# Side-chain changes in a minibinder against a Pelagibius winged helix-turn-helix regulator

The target was a winged helix-turn-helix transcriptional regulator from Pelagibius, or possibly one domain of it.

Target sequence: MIENEIFRALGDPTRRTIFEKLAAGGMNASALRDGMEISQPAMSQHLSVLRNARLVREERQGRFVNYEVDPQGLALIARWLAKYRAYWPARIDALKIMLKDMDQ

Starting binder sequence: SEHAKRLVQEVLDEAEKADRRFGGNPVMIDLKVMIAIMRIIEENQLSEDDVDALLRAIGILFGGSPIQEFLEGYLRAVAAEQRRRQ

Backbone model:
């Protein structure tokens, strides 16, 4: 079940931080660890979980490995979610209305 | 309450940021906003008013999506754990 894999993978705050960093741009595991207090084996394990959920992918350049958001994995997730149709500008407008009503 | 309004304002701010950044990629917006809401849930002590407001916001942003069910369950689980620690 793809939805179980995604939610399980992103249920961990460290993995959410990793995903957010990679959404801003691809980088190697050493750069990902910068500013995070985790060991290299722990980072490797987190990346494995994210890769298995198809949220990130490896890109090898010789002996160097970069990580990035997985566009094929995102396409699969998008197909799974397409039947629920997300039109974000309308949903944002609706949330603005809710917030304004809370002021009254 | 003012705290509940502040939490909903944070959700709105994150949704707008994600939409500006990833407007051509709705699945990225879905994931980024889900992540932001999870962080907001985790980083705040949640009153019943806060939970009610966040449930409404989640329903507005993710109504009909499996993300709605996930976030509602996560919110209730975190709020219940906070009450046990008190």

All structures and outcomes were computed, and none was measured experimentally.

1. With G63P, the candidate was predicted to outperform the starting binder. The glycine, in the loop between binder helices 3 and 4, had made no consistent contact, whereas proline rested against target R91. Added contact and a stiffer loop may have outweighed the loss of binder L61's backbone hydrogen bond to that arginine. This candidate became the baseline.

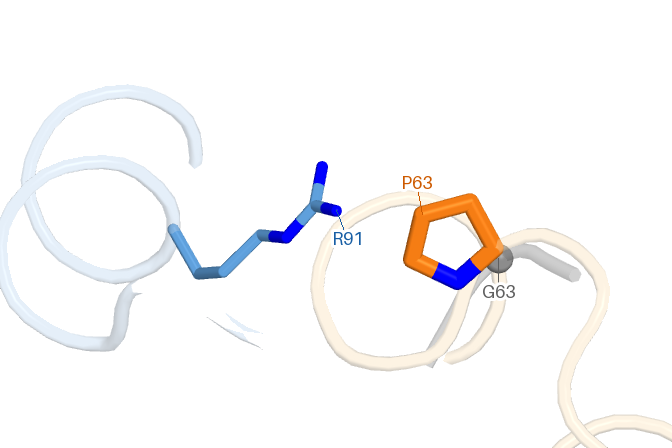
G63P beside target R91, with the old side chain in gray, the new one in orange and target residues in blue. Only one of the repeated predictions is pictured each time, with dashes for its possible hydrogen bonds; only those that persist from model to model count as bonds in the text.

2. For S1N with I29M, the prediction was essentially unchanged binding. Neither residue at the binder's N-terminus engaged the target, and methionine in helix 2 lay against target W88 as isoleucine had, suggesting that either hydrophobic side chain could serve. The baseline was retained.

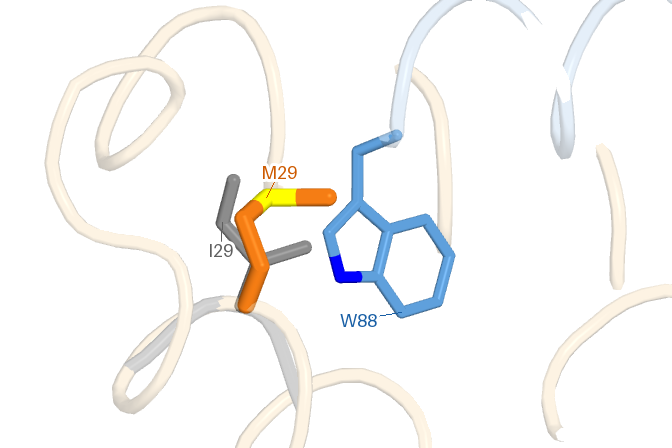
I29M beside target W88.

3. D30W with I60Y weakened predicted binding, and the pair was dropped. In binder helix 2, tryptophan touched target L81, Y84, A86 and W88 but gave up the aspartate's hydrogen bond to W88. In helix 3, tyrosine kept the isoleucine's contacts with target A94 and M98 but lost L95. Either loss could have been responsible.

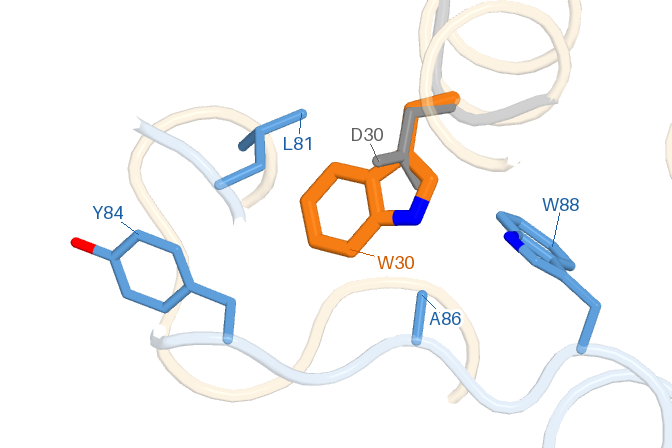
D30W with target L81, Y84, A86 and W88.

4. Following M34F and S65N, the binder was expected to bind about as tightly as the baseline, which stayed in place. Phenylalanine in helix 2 met the same hydrophobic target residues as methionine, F7 and L10. Asparagine in the loop before helix 4 preserved the serine's contact with target Y84.

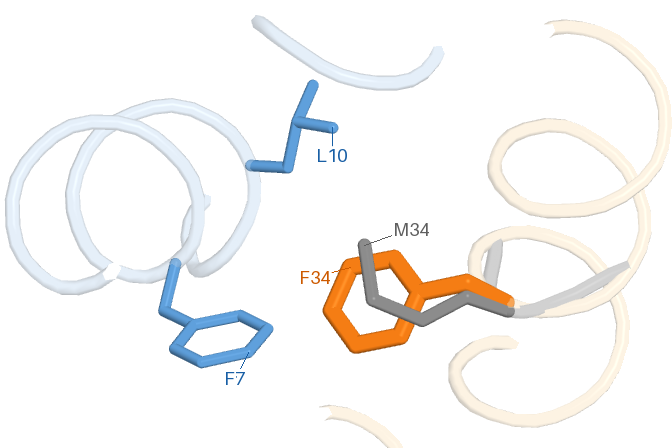
M34F with target F7 and L10.

5. With L31V and R39L, both in binder helix 2, the baseline remained by far the better predicted binder. Valine still touched target F19, though a shorter side chain may have filled the space less well. Replacing the arginine removed a salt bridge to target E20, and leucine found no lasting contact in exchange.

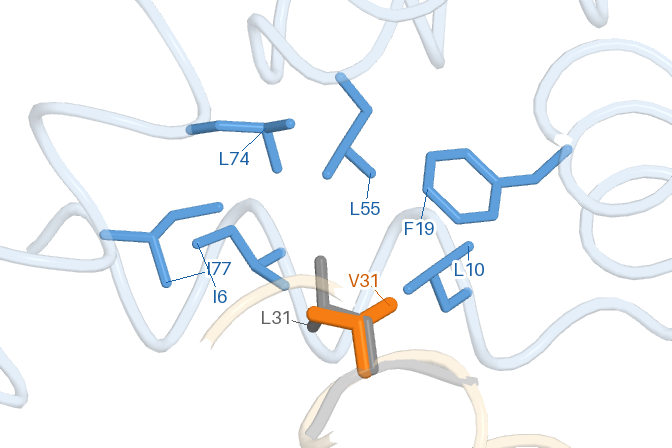
L31V among target I6, L10, F19, L55, L74 and I77.

6. The prediction for Q9H with I67T was a large fall in binding, and neither was kept. Histidine in helix 1 preserved the glutamine's contact with target L99. In helix 4, isoleucine had sat against target F7, which the smaller, polar threonine only grazed. That lost hydrophobic packing seemed the likelier cause.

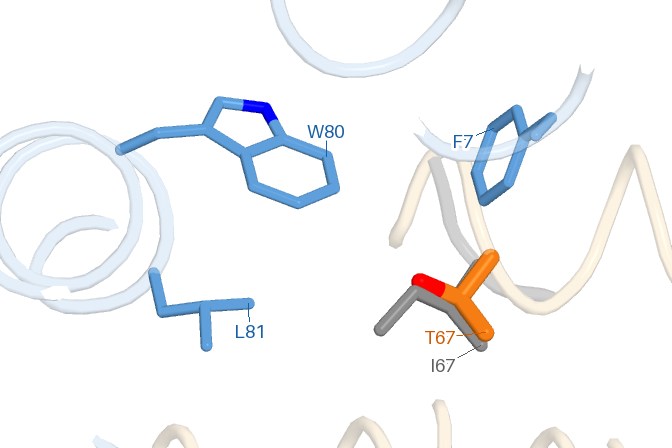
I67T with target F7, W80 and L81.

7. V11F with I67V reduced predicted binding, leaving the baseline unchanged. Binder position 11, in helix 1, only brushed target L95 with either side chain. Valine at 67 kept the contact with target F7 but offered less hydrophobic bulk. The salt bridge from binder R39 to target E20 also disappeared, although binder D30 gained others to target R85 and R91.

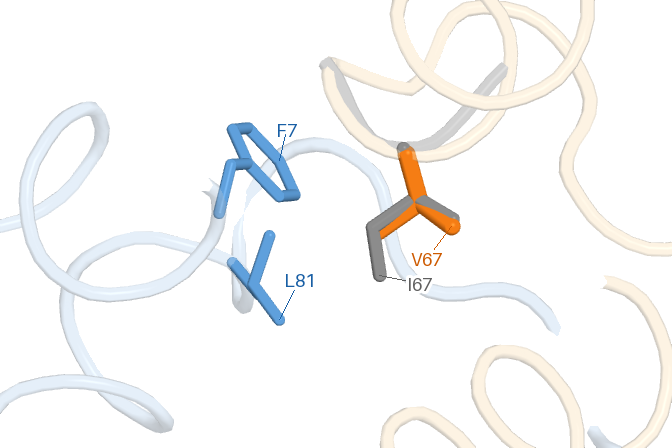
I67V with target F7 and L81.

8. Following D30F and L31W, the binder was expected to bind much less tightly, and both were discarded. Phenylalanine touched target L81, Y84 and W88 without the aspartate's hydrogen bond, while tryptophan added target L10 to the leucine's contact with F19. Nearby, binder V27 shifted from target L74 and I77 toward L81, suggesting that the bulky rings had displaced helix 2.

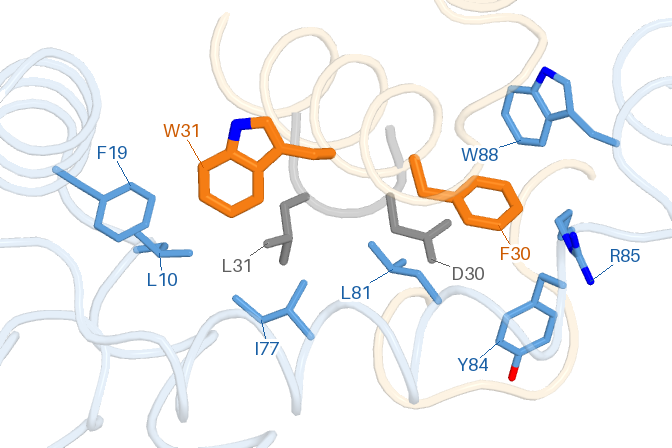
L31W and D30F among target L10, F19, I77, L81, Y84, R85 and W88.

9. With R56W and S65M, the candidate fell below the baseline in predicted binding and was set aside. Tryptophan in helix 3 touched target M98 as arginine had, and methionine reached target R85 as well as Y84. Binder P63 and P66 lost contact with target R91 and L81, respectively, but those losses had also accompanied neutral changes, so the contacts left the decline unexplained.

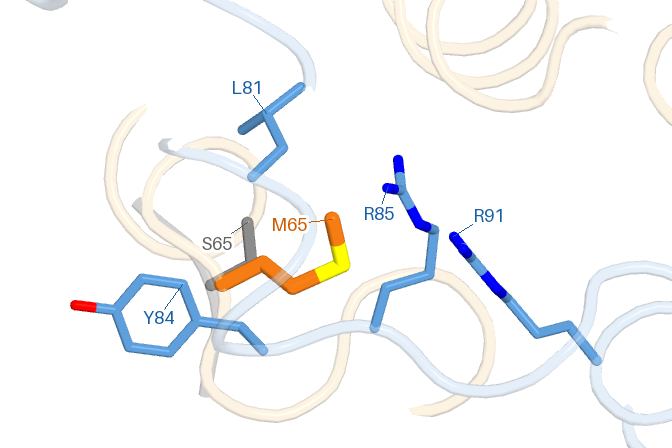
S65M with target L81, Y84, R85 and R91.

10. For R39V with L61K, predicted binding dropped sharply, and the baseline stood. The candidate could not be placed reliably on the target, so its contacts were unknown. Valine could not have kept the salt bridge to target E20. Lysine brought a positive charge to helix 3 where leucine had nestled against target W88, R91 and L95, plausibly a poor match for greasy side chains and an arginine.

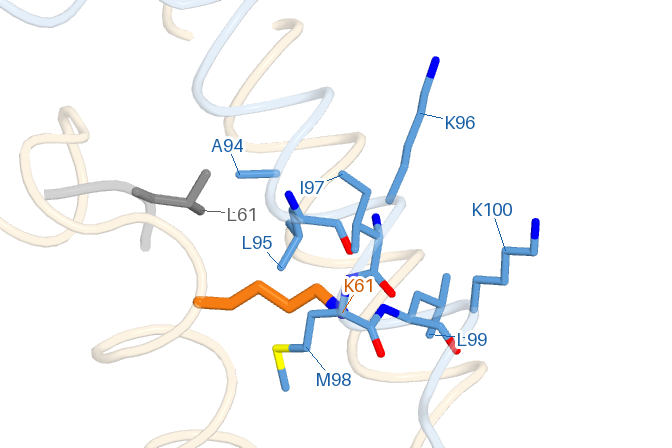
L61K laid onto the baseline's pose, with target A94, L95, K96, I97, M98, L99 and K100.

11. V8Y with A57W weakened modelled binding and was not carried forward. Valine in helix 1 had fitted against target L95, M98, L99 and M102, and tyrosine lost L95 from that set. Tryptophan in helix 3 only skimmed target M98, where alanine had lightly touched both L95 and M98. The large rings may have been too bulky for this surface.

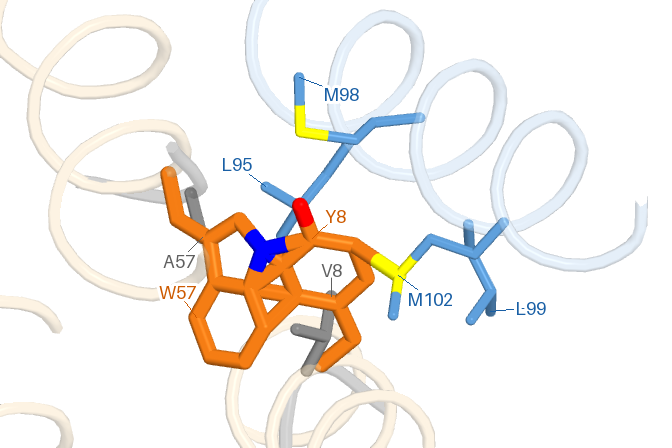
V8Y and A57W with target L95, M98, L99 and M102.

12. Following Q45P and F70H, the binder was expected to bind more tightly, and it became the baseline. Position 45, in the loop after helix 2, made no persistent target contact before or after. Histidine in helix 4 lay against target F7, as phenylalanine had. The contacts did not account for the gain or show which change produced it.

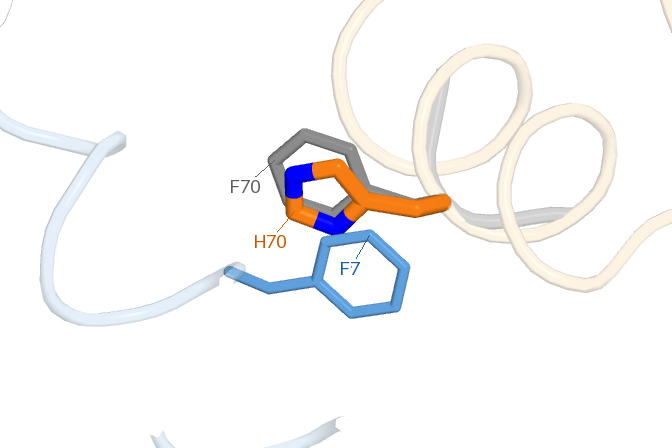
F70H beside target F7.

13. With P26D and K32L, the candidate roughly matched the baseline in predicted binding and did not replace it. Aspartate near the start of helix 2 settled against target W88, which proline had only grazed. Leucine traded the lysine's salt bridge to target E20 for packing against F19, E20 and A23, so gains and losses may have cancelled.

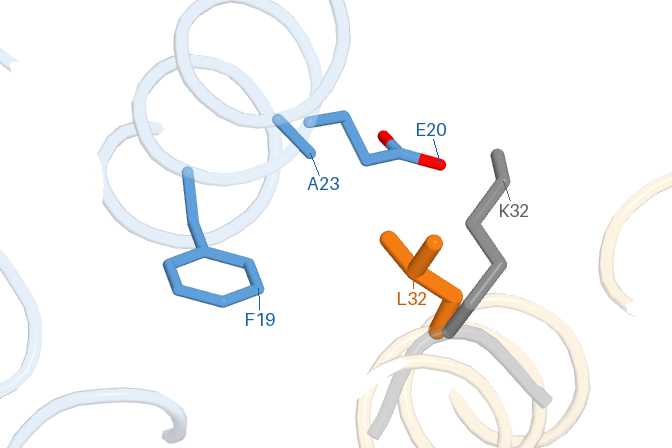
K32L with target F19, E20 and A23.

14. The prediction for A15V with H70V was much weaker binding, and both were dropped. Valine in helix 1 added target W88 to the alanine's contact with I92, while binder I60 lost target L95, perhaps through crowding. Valine at 70 still touched target F7 but lacked the flat ring shared by histidine and phenylalanine, which may have suited that aromatic partner better.

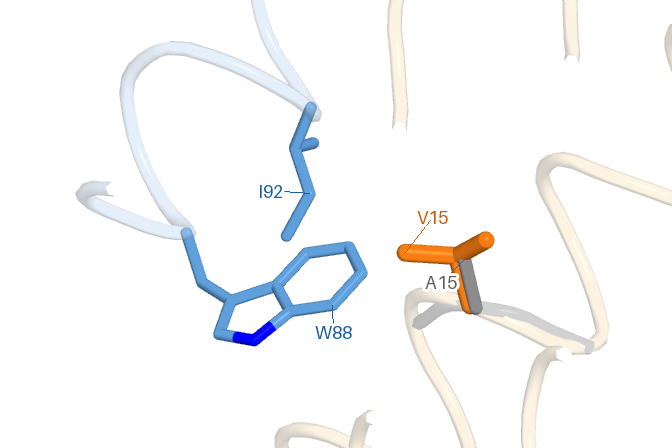
A15V with target W88 and I92.

15. D19M with K32L strengthened predicted binding, giving a new baseline. In helix 1, aspartate had touched only target I92, whereas methionine spread across W88, P89 and I92, a nonpolar patch better suited to an uncharged side chain. Leucine again gave up the salt bridge and met target F19 and A23. Since K32L had brought no net gain alongside P26D, methionine was the likelier contributor, although it was never tested alone.

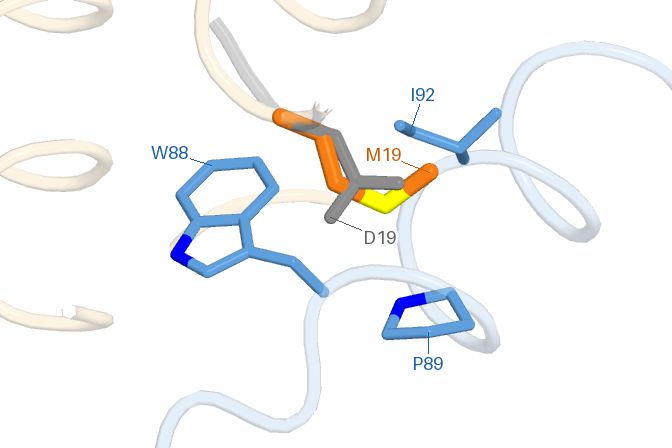
D19M with target W88, P89 and I92.

16. Following D30L and I67P, the binder was expected to bind far less tightly, so the baseline was kept. Leucine touched target L81 and W88 but could not form the aspartate's hydrogen bond. Proline still met target F7, though it was smaller than isoleucine and may have distorted helix 4. Binder L32, M34 and P66 also lost contact with target A23, L10 and L81, respectively.

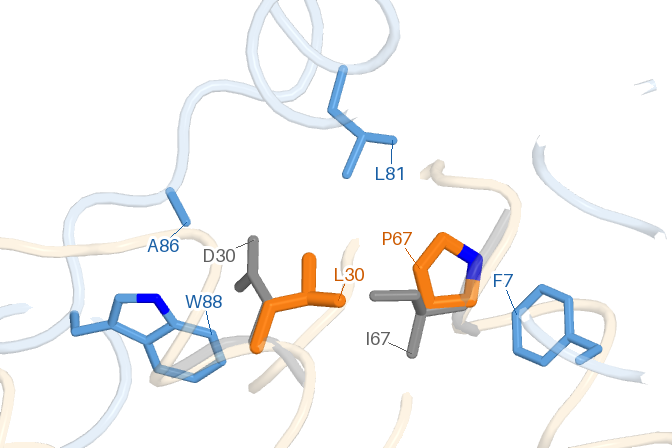
D30L and I67P with target F7, L81, A86 and W88.

The best design overall was candidate 15, which carried D19M, K32L, Q45P, G63P and F70H. It had a confidently modelled interface and was predicted to bind far better than the starting design.

Final binder sequence: SEHAKRLVQEVLDEAEKAMRRFGGNPVMIDLLVMIAIMRIIEENPLSEDDVDALLRAIGILFPGSPIQEHLEGYLRAVAAEQRRRQ

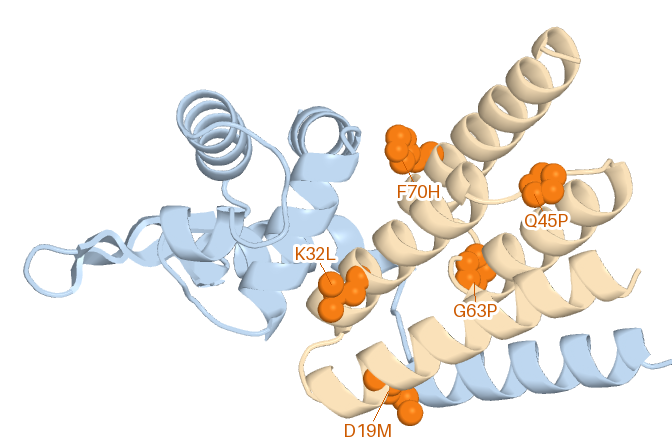
The final complex, with the target in pale blue, the binder in pale orange and side chains that differ from the start as orange spheres.

Against this target, the predictions favored a broad, closely fitted hydrophobic interface. Binder V8, L12, I60 and L61 covered the target surface around L95, while A15, M19, I29 and V33 met target W88 or I92. Binder L31, L32 and I35 gathered around target F19, and M34, I67 and H70 around target F7. The preferred side chains were leucine at 31, isoleucine at 67, a ring at 70 and probably methionine at 19. Proline at binder position 63, against target R91, was the only gain traced to a single change.

The predictions also favored keeping binder D30 for its hydrogen bond to target W88 and R39 for its salt bridge to target E20, whereas the bridge from K32 appeared dispensable. Binder K5, E16 and E42 formed further bridges to target D103, K96 and R16, but were never varied. Changes to avoid included hydrophobic replacements at binder positions 30 and 39, smaller side chains at 67, a positive charge at 61, and large rings at 8, 31, 57 or 60. Each was tested alongside another change, so its individual cost remained an inference.